# Shaping a nanobody interface against FlgD

The target is the basal-body rod modification protein FlgD from a Planctomycetaceae bacterium, possibly a single domain of it: MDVAAVVAERSKINIVDSDKVGLNALDADAFMKLLIAQLQNQDPTNPTSNEDMLAQISQMRSLQSNVQLTDTLTSLGVGQQLSAASAMIGKLIAATNDNGDTVTGQVSSVIVQNGTAYLQVGDQGIKLNQVTEVANPA

The starting binder is a nanobody (VHH): QVQLVESGGGLVQVGGSLRLSCVVSGSDVGLLYIGWYRQAPGKRREMVADIVLLDRINYAGSVKGRFTISRDNAKKTSYLQMNNVKPEDTGVYYCRLNYGRDYWGQGTQVTVSS

Co-folded model of the target and the binder:
């Protein structure tokens, strides 16, 4: 099997190069280089070395998939927080701040910082998860 | 602007009663949050009781069953009824209004004598 021909053929048909797909972080070129190195150093009848390489690649794909899943879940969590926090704009809220004191006021805006949604209440920034009561303004 | 004035403090005997008042002036909003705090000599200021915007009332464990917080929005006044007072209730009592920021009164002294 001519690995160089296979690599060239894949380059021709790769319509979308997505670094967001798991194995794409290693990319097809890196995988082909590993395979070529194995063929150059392998006895064709030694399947144990190929099995070890495939197991390592499989393990790396699993790790990359876990990282991508985690990133996706984080993005969904931020979106949910922003959506919930945005619904509070114009509402009266009560919250418990980091000092344990109750703060209240009308939400004027929302920001997201480091994956956390904050509500602007007067001169105070309140985390969404610190809110204990929500009411319509009087 | 917004001012909070506490009154009703003074000397009270152990087991007695005292009623504190906090009059709020200069605010166009009702008493959506109002709280009473106290500071004993040499100690940090601590929450005693509060009323939150959905009329949820909270008490510190040390005063639960003995103190009662209330408010009269028409008079813009909060009351703290202190019953069965103990020596540990001695301190300066402050009212707190929070709406977008903190507002504090000057405090009223309560001294419980044995």
């Amino acid at each position: 099997m001519d690995v160089a021909a296979v690599v060239a053929e894949r380059s021709k048909i790769n319509i979308v190069d997505s670094d967001k797909v798991g194995l794409n972080a290693l990319d097809a070129d890196a995988f082909m280089k590993l395979l070529i190195a194995q063929l150059q150093n392998q006895d064709p009848t030694n399947p144990t070395s190929n099995e070890d390489m495939l197991a390592q690649i499989s393990q790396m794909r699993s790790l990359q998939s876990n990282v991508q899943l985690t990133d996706t879940l984080t993005s969904l969590g931020v979106g949910q927080q922003l959506s919930a926090a945005s619904a509070m704009i114009g509402k009266l809220i009560a919250a418990t701040n980091d000092n344990g004191d109750t703060v209240t006021g009308q939400v004027s805006s929302v920001i997201v910082q480091n994956g956390t949604a904050y509500l602007q209440v007067g001169d105070q920034g309140i985390k969404l998860n610190q809110v204990t009561e929500v009411a319509n303004p009087a | 602007q917004v001012q909070l004035v506490e009154s009703g403090g003074g000397l009270v005997q152990v087991g007695g009663s005292l009623r504190l008042s906090c009059v709020v002036s200069g605010s166009d909003v009702g008493l959506l949050y109002i709280g009473w705090y106290r500071q004993a000599p040499g100690k940090r200021r601590e929450m005693v009781a509060d009323i939150v915007l959905l009329d949820r009332i909270n008490y510190a464990g040390s005063v639960k069953g003995r103190f009662t917080i209330s408010r009269d929005n028409a008079k813009k006044t909060s009351y703290l009824q202190m019953n069965n007072v103990k020596p540990e209730d001695t301190g300066v009592y402050y009212c707190r209004l929070n709406y977008g920021r903190d507002y504090w009164g000057q405090g009223t002294q309560v001294t419980v004598s044995s």

The site consists mostly of target strands, spanning Leu92 to Ala94, Asp101 to Gln106 and Thr132 to Ala135, plus the region around Asp123. The binder's CDR1 and CDR3 loops meet the strand carrying target Thr104, while CDR2 gathers around target Glu133. Numbering is sequential along each chain and follows no antibody scheme.

All structures and binding outcomes here are computer predictions rather than measurements. Each design is built from and compared with the baseline, the best design so far.

## 1. D50F+L53G

In the binder's CDR2, Asp50 only grazes target Thr102, whereas Leu53 rests against target Ile93, Ala94 and Glu133. Predicted binding is greatly reduced, and the model cannot place the binder reliably. Glycine removes a nonpolar side chain and phenylalanine adds bulk nearby, so either substitution could be responsible.

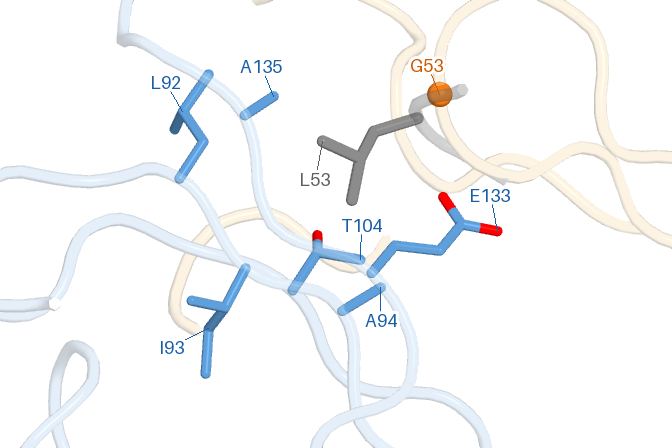
L53G overlaid on the baseline pose, with the old side chain gray, the new residue orange, and target Leu92, Ile93, Ala94, Thr104, Glu133 and Ala135 blue. Dashes in these pictures mark polar contacts in a single prediction; only those that persist from model to model count as bonds in the text.

## 2. N98P

Asn98 in CDR3 lies against target Val103 and hydrogen-bonds with target Thr104 through both its backbone and its side chain. With proline, predicted binding is sharply reduced, and no dependable complex emerges. Proline has neither a backbone NH nor a side-chain amide, which probably undoes the pairing with this strand.

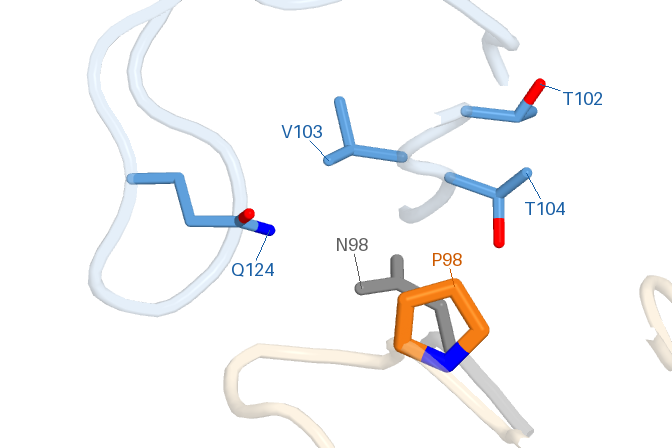
N98P overlaid on the baseline pose, beside target Thr102, Val103, Thr104 and Gln124.

## 3. D50Y

Binder Asp50, in marginal contact with target Thr102, becomes tyrosine. Predicted binding is reduced, and the binder's placement is uncertain. The ring may be too large for this spot, or the lost carboxylate may matter.

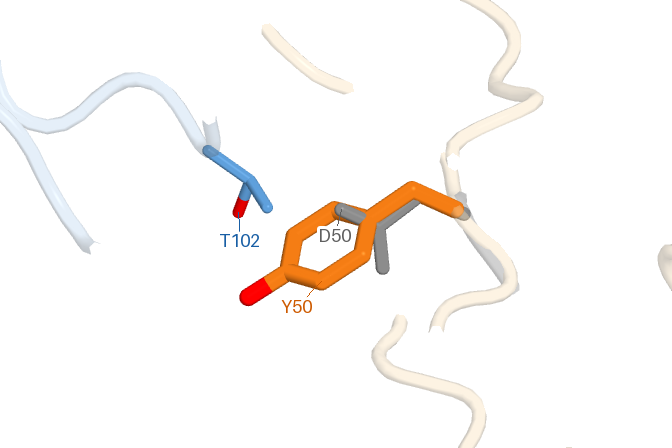
D50Y superimposed on the baseline pose near target Thr102.

## 4. Y33S

Tyr33 in CDR1 leans on target Thr102 and Thr104. Shrinking it to serine leaves predicted binding much reduced, with no reliable arrangement of the partners. Serine keeps a hydroxyl but presumably cannot cover the threonines as a broad ring does.

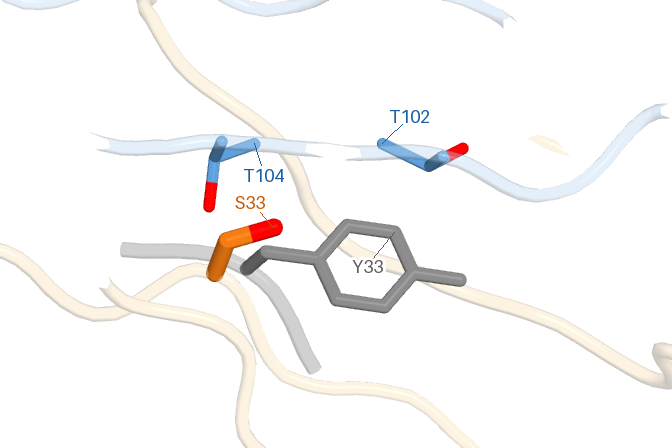
Y33S beside target Thr102 and Thr104.

## 5. D50A

Alanine now replaces binder Asp50, which just brushes target Thr102. Predicted binding is strongly reduced, and the complex is poorly defined. Since both a small and a large replacement lose ground, crowding alone is an unlikely cause. The faint target contact does not explain this; the carboxylate may help organize the binder itself.

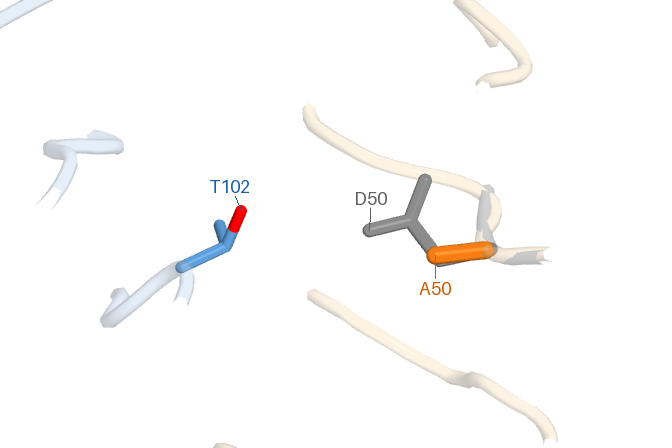
D50A overlaid on the baseline pose next to target Thr102.

## 6. Y33F

This substitution removes only the hydroxyl from binder Tyr33, which covers target Thr102 and Thr104. The result is a large reduction in predicted binding, without a trustworthy placement. Together with Y33S, it suggests that ring and hydroxyl are both needed, although the modelled contacts reveal no specific role for the hydroxyl.

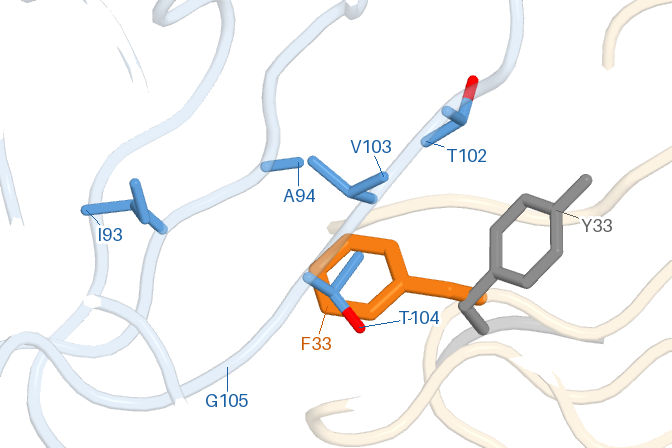
Y33F set onto the baseline pose, among target Ile93, Ala94 and Thr102 to Gly105.

## 7. V52A

Val52 in CDR2 sits against target Glu133. Trimming it to alanine reduces predicted binding and leaves the new contacts unresolved. Glutamate has a nonpolar stem beneath its charged tip, and alanine is probably too short to cover it.

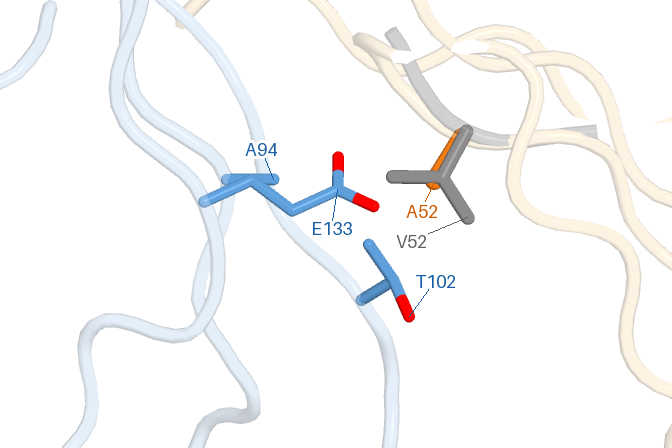
V52A with target Ala94, Thr102 and Glu133.

## 8. N98I

Isoleucine replaces binder Asn98, which touches target Val103 and hydrogen-bonds with target Thr104. Predicted binding is greatly reduced, and the model finds no convincing fit. Unlike proline, isoleucine retains the backbone NH, so the loss common to both, the side-chain amide, is a likely cause.

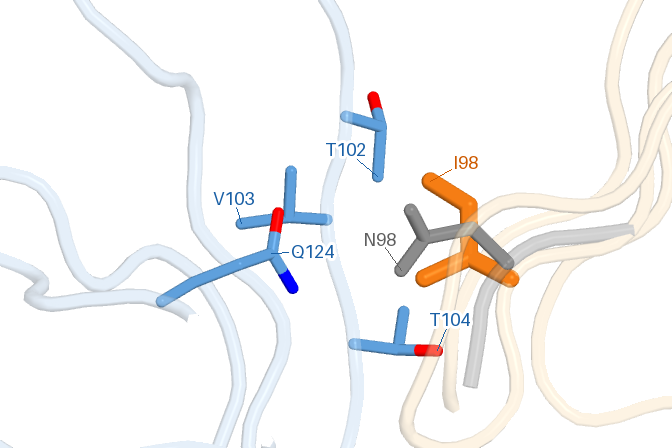
N98I superimposed on the baseline pose, near target Thr102, Val103, Thr104 and Gln124.

## 9. G30R+V52I

Gly30 in CDR1 has no lasting contact with the target, while binder Val52 meets target Glu133. Predicted binding is improved, and both substitutions pass into the new baseline.

Arg30 lies against target Leu92, and Ile52 reaches target Thr102 as well as Glu133. Elsewhere, binder Leu32 gains contact with target Thr104 and Gly105, and binder Leu53 with target Ala135. Binder Tyr37 loses its hydrogen bond to target Asp101, and binder Tyr99 leaves target Leu92. Fuller packing by CDR1 and CDR2 plausibly outweighs these losses, but neither substitution can be credited alone.

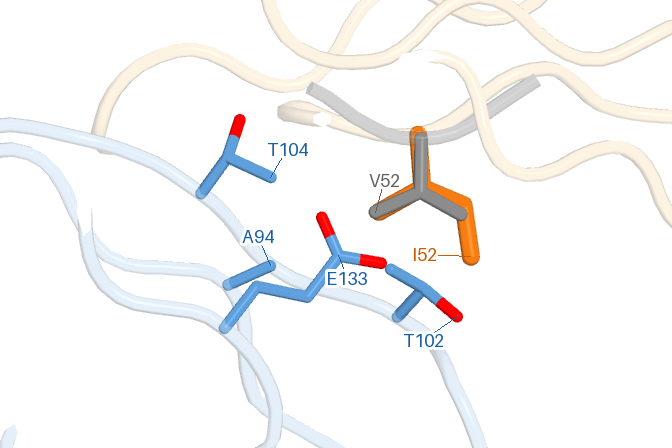
V52I among target Ala94, Thr102, Thr104 and Glu133.

## 10. R96Y

Arg96 in CDR3 donates a hydrogen bond to the backbone of target Thr102. With tyrosine here, predicted binding is heavily reduced, and the binder has no well-defined position. A rigid ring probably cannot deliver a donor to the spot that the long, flexible arginine reaches.

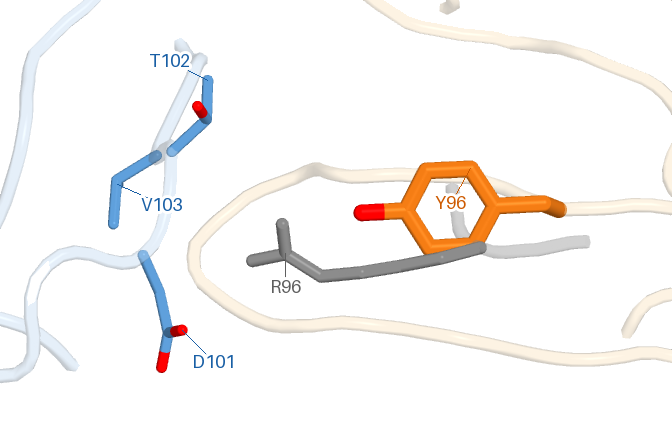
R96Y beside target Asp101, Thr102 and Val103.

## 11. R30L

Binder Arg30, which rests on target Leu92, becomes leucine. Predicted binding is sharply reduced, and Leu30 makes no persistent contact with the target. Although leucine suits a nonpolar partner chemically, it seems to lack the reach needed here; the lost charge could also contribute.

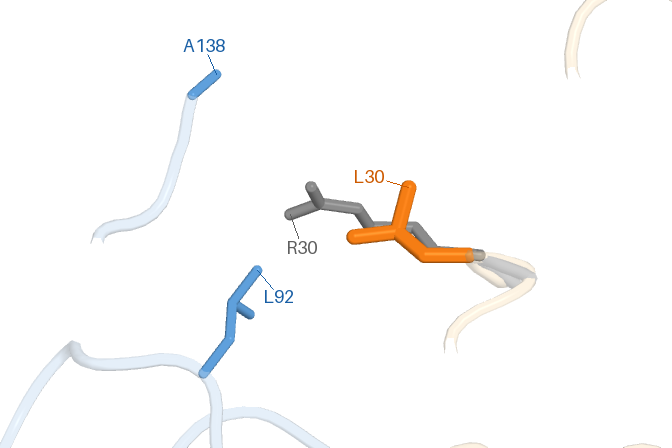
R30L with target Leu92 and Ala138.

## 12. N98V+R101Y

Both substitutions fall in CDR3, where Asn98 engages target Val103 and Thr104, and binder Arg101 skims target Asp123 and Gln124. Together they greatly reduce predicted binding, and no clear complex results. Losing the Asn98 amide would fit the earlier results at that position, but the tyrosine's effect cannot be separated from it.

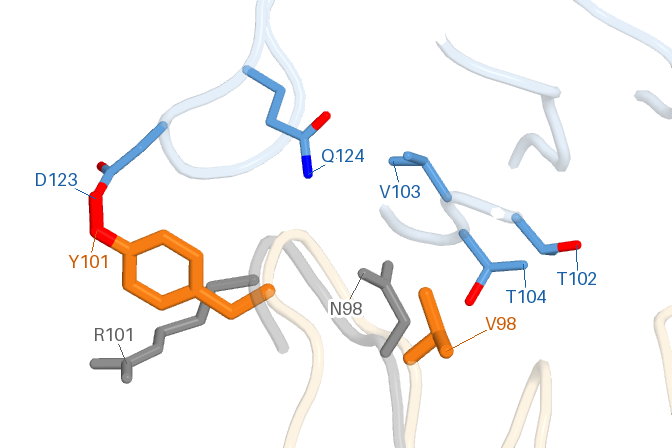
N98V+R101Y near target Thr102 to Thr104, Asp123 and Gln124.

## 13. D50Y

Tyrosine again replaces binder Asp50 at the fringe of target Thr102, now in a baseline carrying Arg30 and Ile52. This time predicted binding is strongly reduced, with the placement again in doubt. The preference for aspartate holds in both backgrounds, though target contacts still do not account for it.

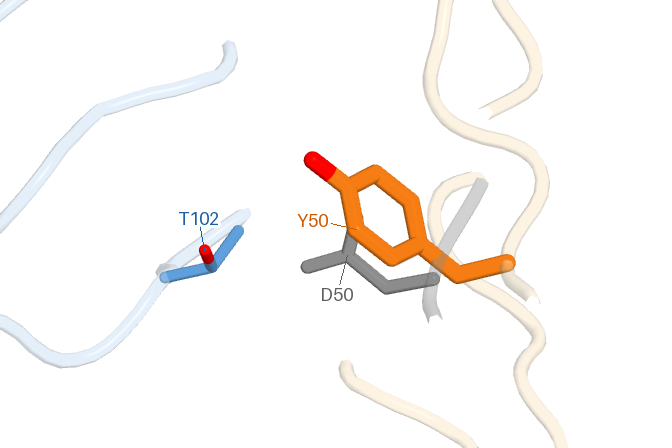
D50Y next to target Thr102.

## 14. L54R

Leu54 in CDR2 presses against target Glu133 and hydrogen-bonds to it through the binder backbone. Arginine here reduces predicted binding.

Despite its complementary charge, Arg54 forms no stable target contact. Binder Ile52 also parts from Glu133, while binder Leu53 gains contact with target Thr104 but loses target Leu92 and its backbone hydrogen bond to Glu133. The loop appears to shift, suggesting that leucine's packing is worth more here than an added positive charge.

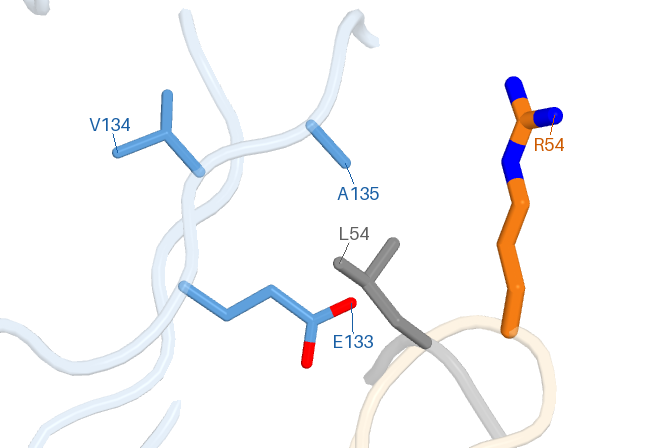
L54R beside target Glu133, Val134 and Ala135.

## 15. R56Y+R101Y

Binder Arg56 forms a salt bridge with target Glu133, and binder Arg101 lightly contacts target Asp123 and Gln124. When both become tyrosine, predicted binding is much reduced and the interface cannot be modelled with confidence. Neutral tyrosine cannot keep the salt bridge, a plausible cost, but neither substitution is tested alone.

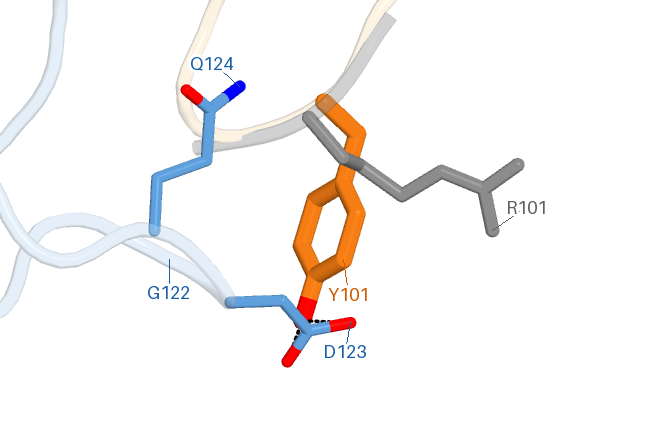
R101Y with target Gly122, Asp123 and Gln124.

## 16. R96I+R101S

Binder Arg96 hydrogen-bonds to the backbone of target Thr102, while binder Arg101 sits at the edge of target Asp123 and Gln124. A large reduction in predicted binding follows, with no settled orientation for the binder. Isoleucine's side chain cannot donate a hydrogen bond, consistent with the reading of R96Y, though the serine may add to the loss.

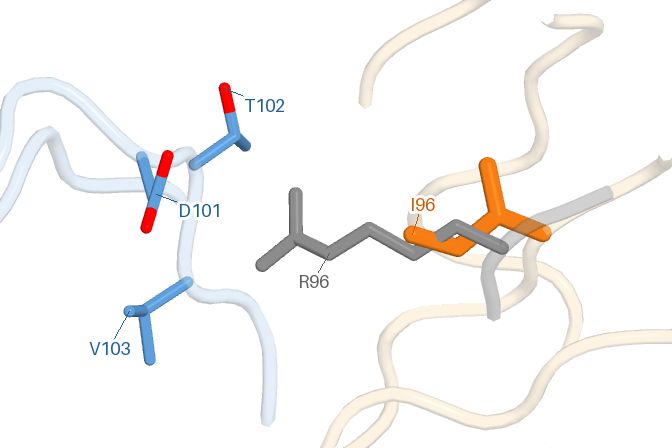
R96I near target Asp101, Thr102 and Val103.

## 17. R30S

Serine takes the place of binder Arg30, the neighbor of target Leu92. Predicted binding is greatly reduced, and the geometry is too uncertain to assign contacts. Neither a nonpolar nor a small polar replacement serves, which points to arginine's length, its charge or both.

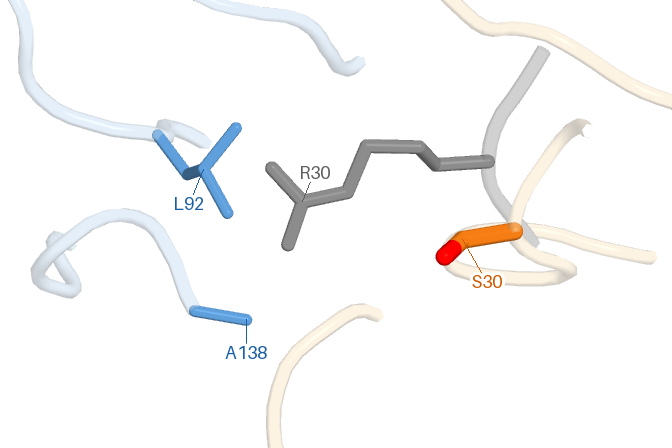
R30S with target Leu92 and Ala138.

## 18. L32T

Leu32 in CDR1 lies against target Leu92, Thr104 and Gly105. With threonine, predicted binding is improved, and this design becomes the baseline.

Thr32 still touches target Leu92 and Thr104, gives up Gly105, and adds a hydrogen bond to Thr104. Binder Leu53 meanwhile loses its backbone hydrogen bond to target Glu133. Threonine offers both a methyl group and a hydroxyl, which probably suits this partly polar patch better than leucine does.

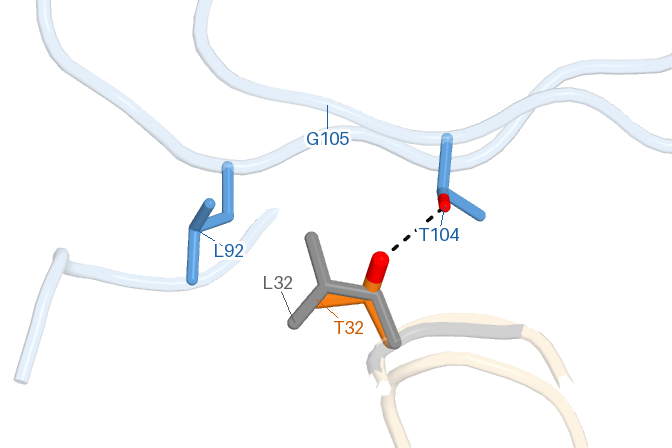
L32T beside target Leu92, Thr104 and Gly105.

## What this target wants from a binder

The best design overall is design 18, carrying G30R+L32T+V52I: QVQLVESGGGLVQVGGSLRLSCVVSGSDVRLTYIGWYRQAPGKRREMVADIILLDRINYAGSVKGRFTISRDNAKKTSYLQMNNVKPEDTGVYYCRLNYGRDYWGQGTQVTVSS

Its predicted binding is greatly improved over the start, and its interface is modelled with moderate confidence.

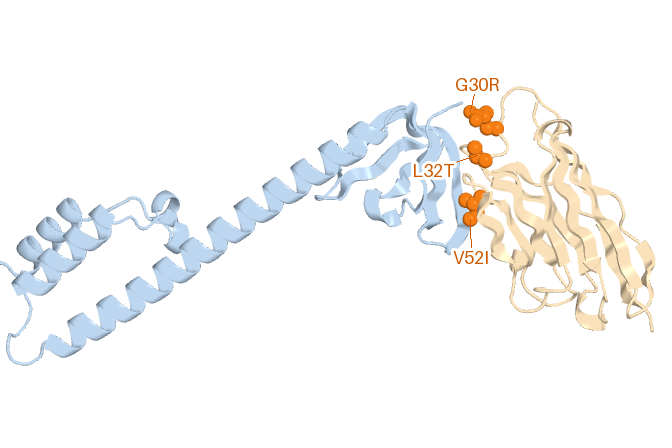
The final complex, with the target pale blue, the binder pale orange and the side chains of G30R+L32T+V52I as orange spheres.

Along the target strand from Thr102 to Gly105, the predictions favor well-placed hydrogen bonds. Binder Arg96 supplies a long donor, Asn98 a compact amide, Gly100 backbone pairing and Thr32 a hydroxyl. Binder Tyr33 covers the target's threonines and appears to need its hydroxyl as well as its ring.

Around target Glu133 and Leu92 to Ala94, they favor aliphatic packing by binder Ile52, Leu53 and Leu54, with a salt bridge from Arg56, although the substitutions at 53 and 56 appear only in pairs. They also prefer a long, charged arginine at binder position 30, reaching target Leu92, and aspartate at binder position 50, despite its minimal contact.

The changes to avoid, as far as the predictions go, are nonpolar replacements for binder Asn98, loss of Arg30 or Arg96, smaller packing residues in CDR2, arginine at position 54, and seemingly mild substitutions at Tyr33 or Asp50.